The target is an addiction module antidote protein of the HigA family.

Target sequence: MVMFKPPHPGSLIAEYLEDNDISMRSLAKQLGVSAASLSKVSGGKASVSPEMALRLEAGLGISARLWLSMQAACDLHKARENTDVSGVPLHPGLVTSQGSDGTA

Starting binder sequence: SFEEIKEEIRKILEELAKEPKVKDSEKVKAIKKIKEVLKEKNASEETLKRLLEYFKENYDEDAYSLVLMAVEEYLAEQ

This is the structural model for those sequences.
């Protein structure tokens, strides 16, 4: 089994630019955003916001939902690498006689 | 049918895996192809649940995530 990163919205933007010979400035102008803002997203320095996702949908034809799903998957993948939850039990209030028989 | 859709998705994933290094744009193309299979076959909610269970148990996390994203896209369009 091979663990690898889910598709990243930033790298997708970069690949689209390269594959179509489009500059960052040209795409930013098309989307109605600053080149700096788009560059941060493409470089992974900023997350895809819902507004950016809608602009990318309109400009690139990839749904806003997919942009946000890719961002969420990448964020979660990274968080799992850096977050230890072994010491976080289910909240005691959620372990009631209705929902538990004492199983851990 | 479940078996037809499963086989089509398997073929898409196998073609994607031919590359030792897969571009993210190719992963997105695969997601779109899987979504189109679901649309062409008019996959029911029951079929979608069976597909997700199958790919979660039988494929790696990456392949499962692509199928999941395609199912999410398909449902959003319904």
């Amino acid at each position: 089994m091979v663990m690898f990163k889910p598709p990243h919205p930033g790298s997708l933007i970069a690949e689209y630019l390269e594959d179509n010979d489009i500059s960052m400035r040209s795409l930013a102008k098309q989307l109605g955003v600053s080149a700096a803002s788009l560059s941060k997203v493409s470089g992974g320095k900023a997350s895809v916001s819902p507004e950016m996702a809608l602009r990318l949908e309109a400009g690139l034809g990839i749904s806003a939902r997919l942009w946000l799903s890719m961002q969420a998957a990448c964020d979660l993948h990274k968080a799992r690498e850096n977050t230890d939850v072994s010491g976080v039990p289910l909240h005691p209030g959620l372990v009631t006689s209705q929902g538990s028989d004492g199983t851990a | 049918s479940f078996e037809e859709i499963k086989e089509e998705i398997r073929k898409i994933l196998e073609e994607l895996a031919k590359e030792p290094k897969v571009k993210d744009s190719e992963k997105v193309k695969a997601i779109k192809k899987i979504k189109e299979v679901l649309k062409e076959k008019n996959a029911s909610e029951e079929t979608l649940k069976r597909l997700l269970e199958y790919f979660k148990e039988n494929y790696d996390e990456d392949a499962y995530s692509l199928v999941l994203m395609a199912v999410e896209e398909y449902l959003a369009e319904q």

All structures and binding effects described here are computed predictions; none was measured in a laboratory.

## Variant 1

Claim: the Lys23Arg variant binds better than the starting binder, the first reference. Agree or disagree?

Prediction: Agree, it binds better. In a binder loop, Lys23 lies against target Glu15 and forms a salt bridge with target Asp19. Arginine keeps these contacts and adds a salt bridge to Glu15, probably because its broad guanidinium group can span both carboxylates. This variant becomes the reference.

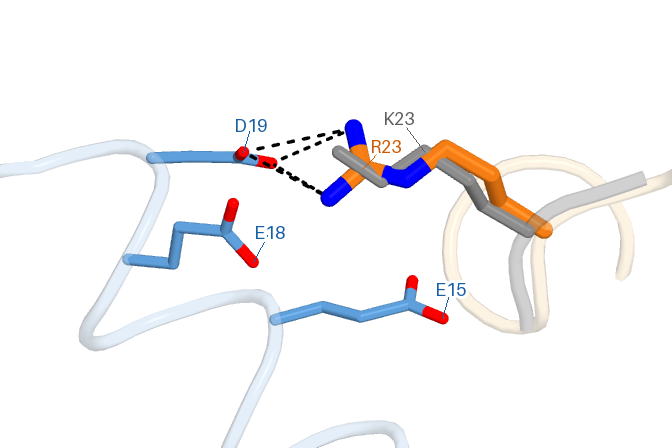
Lys23Arg, with the old side chain gray, the new one orange, and target Glu15, Glu18 and Asp19 blue. The close-ups each come from a single predicted structure, whose polar contacts are dashed; the discussion ignores those that don't recur across predictions.

## Variant 2

After Arg23Lys + Asp24Asn, does the binder hold the target more or less avidly?

Prediction: Far less avidly, it seems. Binder Asp24, in helix 2, hydrogen-bonds to the target's Ser11 and His8 backbone. Asparagine removes its charge, while lysine undoes the previous gain. No reliable bound structure emerges, so the new contacts are unknown.

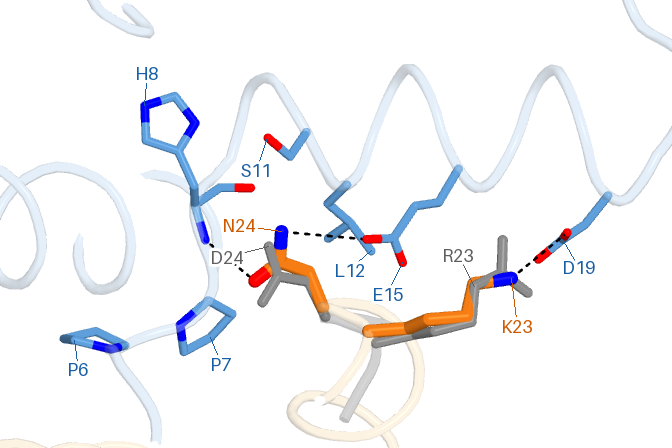
Arg23Lys + Asp24Asn beside target His8, Ser11, Glu15 and Asp19.

## Variant 3

What is Asp24Lys + Val28Phe + Asp62Tyr likely to do to binding?

Prediction: Likely diminish it greatly. In the reference, Val28 of helix 2 rests on target Leu12, and Asp62 of helix 4 on target Phe4 and Lys5. The larger replacements may crowd the interface, but the variant's placement is too uncertain to tell.

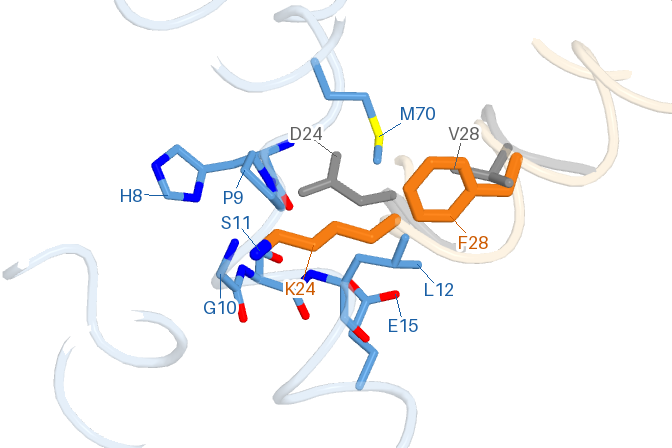
Asp24Lys and Val28Phe, overlaid on the reference pose, near target Ser11, Leu12 and Met70.

## Variant 4

Is Glu7Asp + Asp24Ile + Asp62Glu likely to strengthen binding?

Prediction: No, it probably weakens it. Binder Ile24 gains nonpolar contact with target Leu12 and Met70 but gives up the hydrogen bonds to His8 and Ser11. The binder shifts, and its Leu16 and Lys27 lose target Phe4. These losses may outweigh the gains. Position 7, in helix 1, has no consistent contact either way.

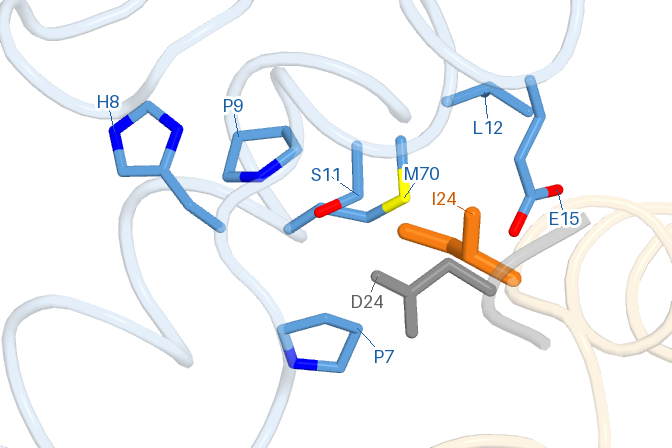
Asp24Ile among target His8, Ser11, Leu12 and Met70.

## Variant 5

Arg23Ala + Val28Trp + Ala63Gly: good idea or bad idea for binding?

Prediction: Bad idea; binding drops sharply. The model finds no convincing complex. Alanine cannot make the salt bridges of binder Arg23, tryptophan may be too large beside target Leu12, and glycine may loosen helix 4. Their separate effects are unknown.

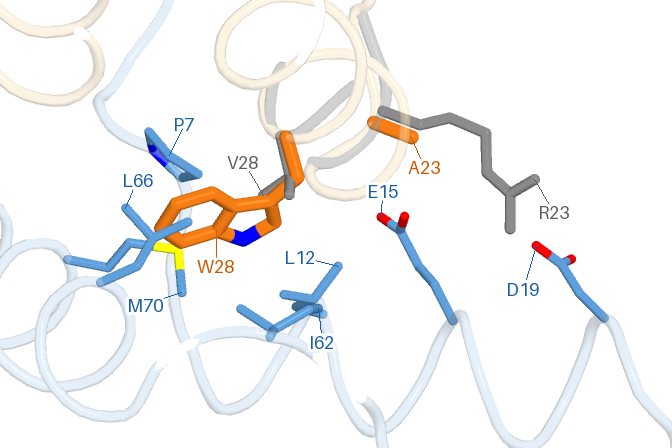
Arg23Ala and Val28Trp, overlaid on the reference pose, near target Leu12, Glu15 and Asp19.

## Variant 6

Claim: the Arg23Tyr + Asp24Ser + Tyr59Trp variant binds better than the reference. Agree or disagree?

Prediction: Disagree; it binds worse. Binder Tyr23 still touches target Glu15, but the salt bridges to Glu15 and Asp19 disappear, a plausible cause. Ser24 keeps the hydrogen bond to the target's His8 backbone, and position 59, in helix 3, makes no lasting contact before or after.

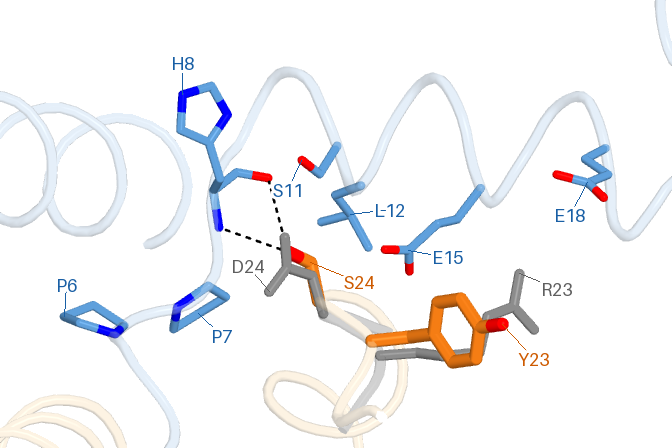
Arg23Tyr and Asp24Ser facing target His8, Ser11 and Glu15.

## Variant 7

After Asp24Glu + Ile31Leu, is the target bound more or less avidly?

Prediction: Less avidly, it seems. The longer Glu24 loses the hydrogen bond to target Ser11 while keeping a negative charge near target Glu15. That may cost more than Leu31, in helix 2, gains through fuller contact with target Leu66.

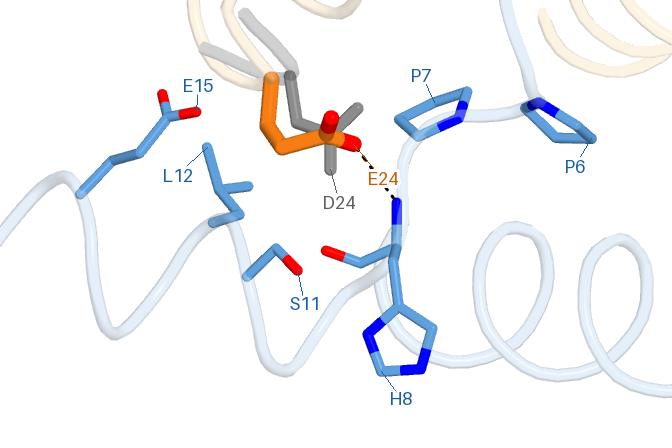
Asp24Glu next to target His8, Ser11 and Glu15.

## Variant 8

What is Asp24Leu + Glu73Phe likely to do to binding?

Prediction: Likely diminish it severely. Binder Glu73, in helix 4, hydrogen-bonds to the target's Ser63 and Leu66 backbone. Neither hydrophobic replacement can make side-chain hydrogen bonds, which may explain why no dependable binding arrangement is found.

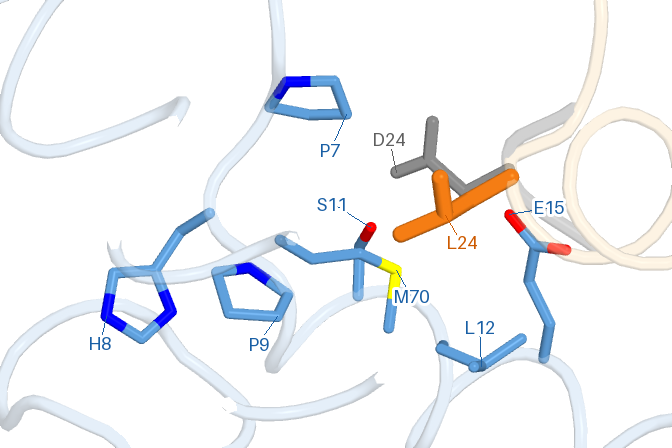
Asp24Leu near target His8, Ser11 and Leu12.

## Variant 9

Is Arg23Lys + Asp62Glu likely to strengthen binding?

Prediction: No, it probably weakens it. Binder Glu62 meets target Phe4 and Lys5 just as aspartate does. Lys23 loses the salt bridge to target Glu15, the likelier cause given variant 1.

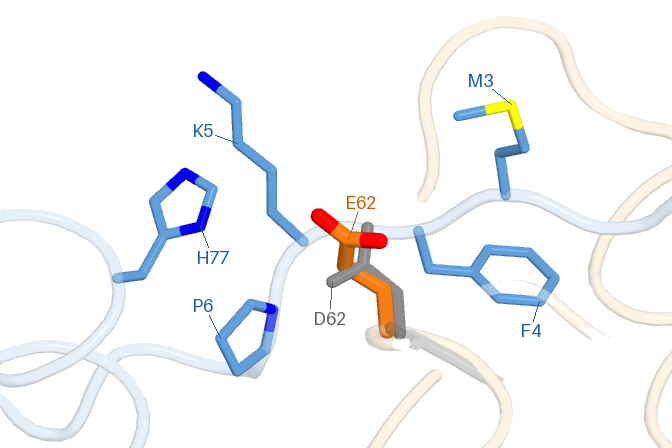
Asp62Glu alongside target Phe4, Lys5 and His77.

## Variant 10

Ala17Tyr + Asp62Phe: good idea or bad idea for binding?

Prediction: Neither, really. Binding holds about steady. Binder position 17, in helix 1, trades target Val2 for Phe4, while Phe62 adds contact with target Pro6 and His77. The extra contact brings no evident benefit, and the reference stays.

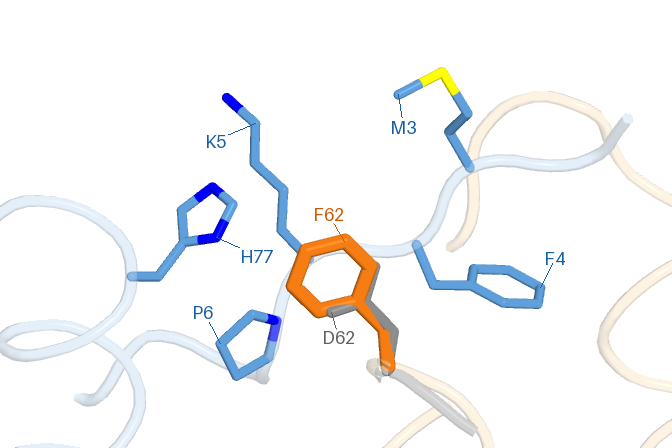
Asp62Phe with target Phe4, Lys5, Pro6 and His77.

## Variant 11

Claim: the Lys27Gln + Asp62Trp variant binds better than the reference. Agree or disagree?

Prediction: Disagree; it is about equal. In helix 2, Gln27 preserves contact with target Pro7 and the hydrogen bond to the target's Lys5 backbone, though it and binder Leu66 lose target Phe4. Trp62 still lies against Phe4 and Lys5, suggesting that this position tolerates bulk. Neither change is kept.

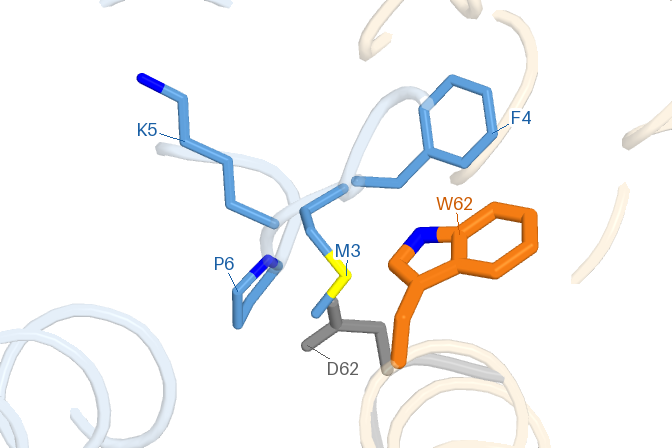
Asp62Trp beside target Met3, Phe4, Lys5 and Pro6.

## Variant 12

After Asp24Ser + Ala63Thr, does the binder hold the target more or less avidly?

Prediction: More avidly, it seems. Ser24 loses the hydrogen bond to target Ser11 but keeps the one to His8, touches Leu12 and removes a negative charge beside Glu15. In helix 4, where alanine only grazes target Phe4, Thr63 sits against it and hydrogen-bonds to the target's Val2 backbone. Either change could be responsible; in variant 6, losing Arg23 may have masked a benefit from serine. Both enter the reference.

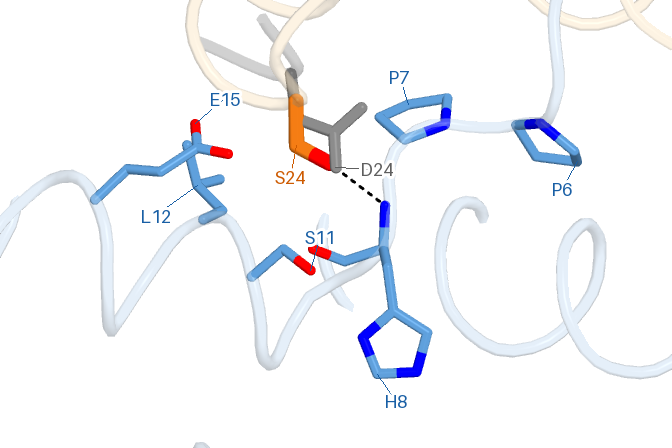
Asp24Ser among target Pro7, His8, Ser11, Leu12 and Glu15.

## Variant 13

What is Ala17Gly + Lys32Leu + Glu72Asp likely to do to binding?

Prediction: Likely enhance it. In helix 4, position 72 exchanges a hydrogen bond to target Ser69 for a salt bridge with target Arg65. Gly17 loses most of alanine's contact, and position 32, in helix 2, only brushes the target before and after. The new charge pair is a plausible explanation, though it is not tested alone. All three changes carry forward.

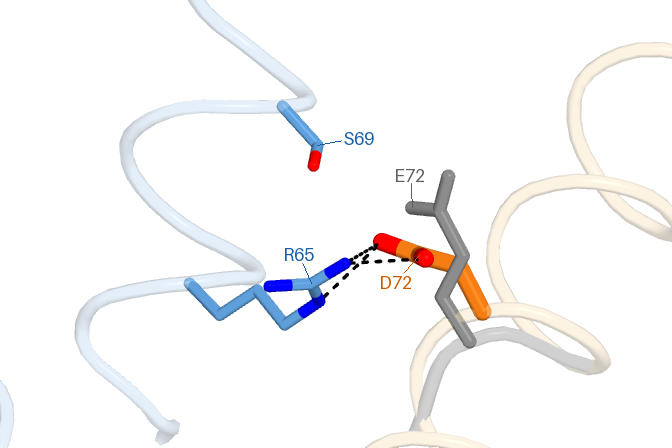
Glu72Asp near target Arg65 and Ser69.

## Variant 14

Is Val28Ala + Leu32Glu + Glu61Arg likely to strengthen binding?

Prediction: No, it probably weakens it greatly. In helix 4, Arg61 replaces a salt bridge to target Arg80 with a close approach of positive charges. The smaller Ala28 loses target Pro7, and Glu32 makes no stable contact. Repulsion and poorer packing may both contribute.

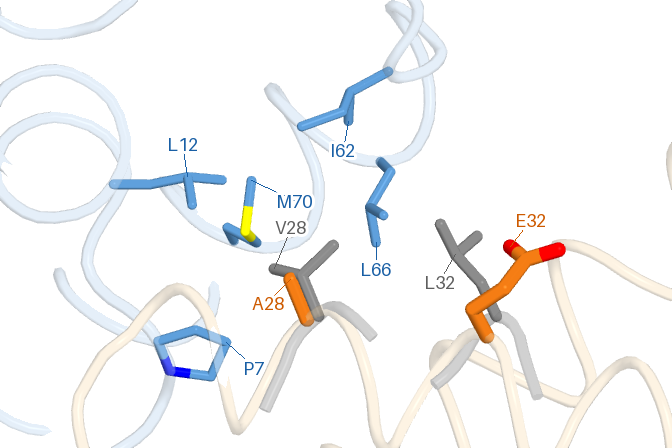
Val28Ala and Leu32Glu with target Pro7, Leu12 and Leu66.

## Variant 15

Ser24Lys + Glu73Leu: good idea or bad idea for binding?

Prediction: Bad idea; binding falls steeply. Lysine may be too long for serine's place by target Pro7 and Leu12, and leucine cannot reproduce the side-chain hydrogen bonds of binder Glu73. Without a trustworthy complex, both explanations remain tentative.

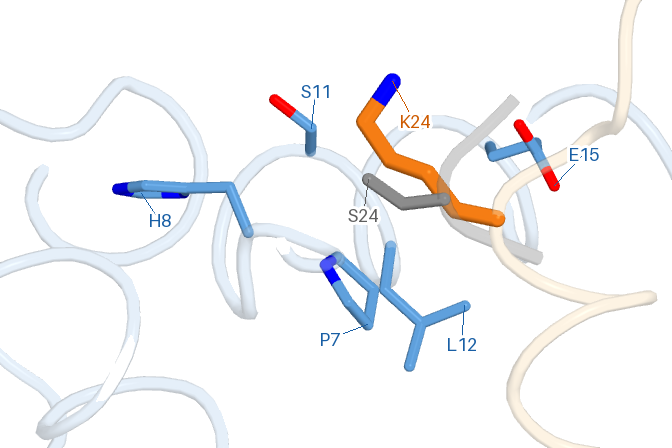
Ser24Lys beside target Pro7, His8, Leu12 and Glu15.

## Variant 16

Claim: the Ser24Val + Val28Trp + Glu73Asp variant binds better than the reference. Agree or disagree?

Prediction: Disagree; it binds far worse. The binder cannot be placed with confidence. Val24 lacks serine's hydroxyl, Trp28 may crowd target Pro7 and Leu12, and Asp73 may be too short to reach target Ser63.

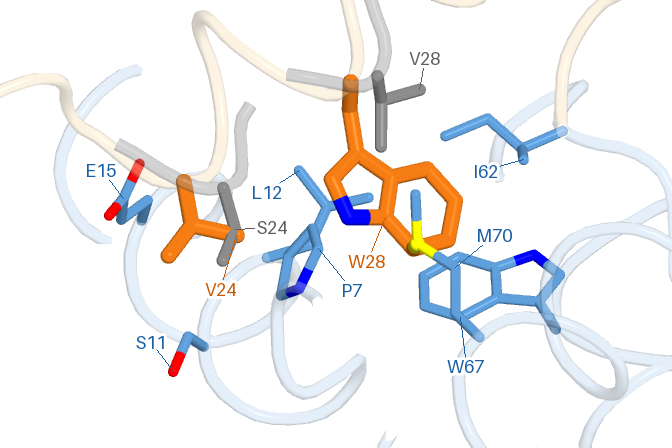
Ser24Val and Val28Trp near target Pro7, Leu12 and Met70.

## Variant 17

After Asn58Ser + Asp60Gly, is the target bound more or less avidly?

Prediction: More avidly, it seems. Ser58, in helix 3, gains a faint contact with target Met1, while Gly60, in the following loop, gives up most contact with target Met3. Elsewhere, binder Leu13 gains target Phe4, and binder Asp62 leaves Phe4 and Lys5 for target His77. Glycine may let the loop settle differently, but the contacts give no clear explanation. Both changes are kept.

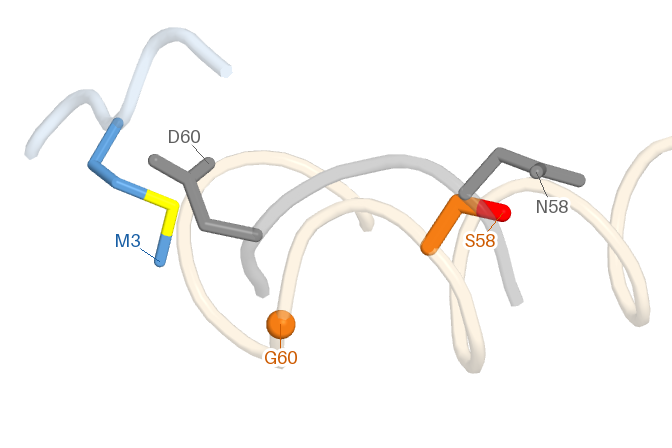
Asn58Ser + Asp60Gly next to target Met3.

## Which design is best overall?

Variant 17 is, with predicted binding far better than that of the starting binder. It carries Ala17Gly + Lys23Arg + Asp24Ser + Lys32Leu + Asn58Ser + Asp60Gly + Ala63Thr + Glu72Asp.

Final binder sequence: SFEEIKEEIRKILEELGKEPKVRSSEKVKAILKIKEVLKEKNASEETLKRLLEYFKESYGEDTYSLVLMAVDEYLAEQ

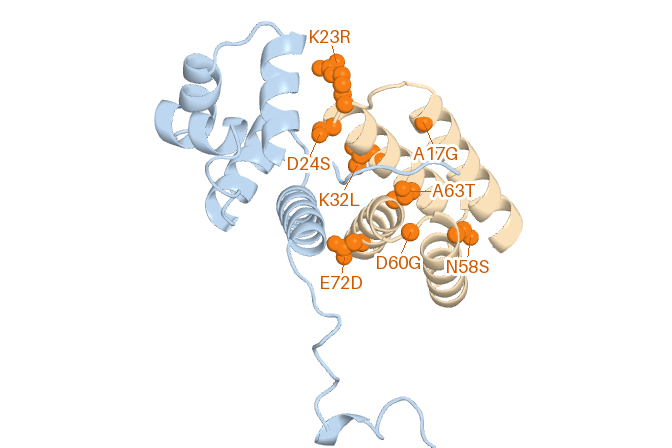
The final complex, with the target pale blue, the binder pale orange, and side chains that differ from the start as orange spheres.

## What does this target want from a binder?

The predictions favor complementary charges around a nonpolar center. In that center, binder Leu13, Leu16, Val22, Thr63 and Leu66 gather around target Phe4, while binder Val28 and Met69 together cover target Pro7, Leu12, Leu66 and Met70.

Arginine at binder position 23, facing target Glu15 and Asp19, is the only preference isolated by a single change. Combined changes favor a small, polar serine at 24 by the target's His8 backbone, threonine at 63, aspartate at 72 opposite target Arg65, and serine at 58 with glycine at 60. The best design also retains Glu73 for its hydrogen bonds to target Ser63 and the Leu66 backbone. Binder position 62 accepts aromatic rings without evident gain.

The predictions disfavor variants with long or hydrophobic side chains at 24, aromatic residues or alanine at 28, a positive charge at 61 near target Arg80, or a hydrophobic or shorter residue at 73. Each of these appears only alongside other changes, so its individual cost is uncertain.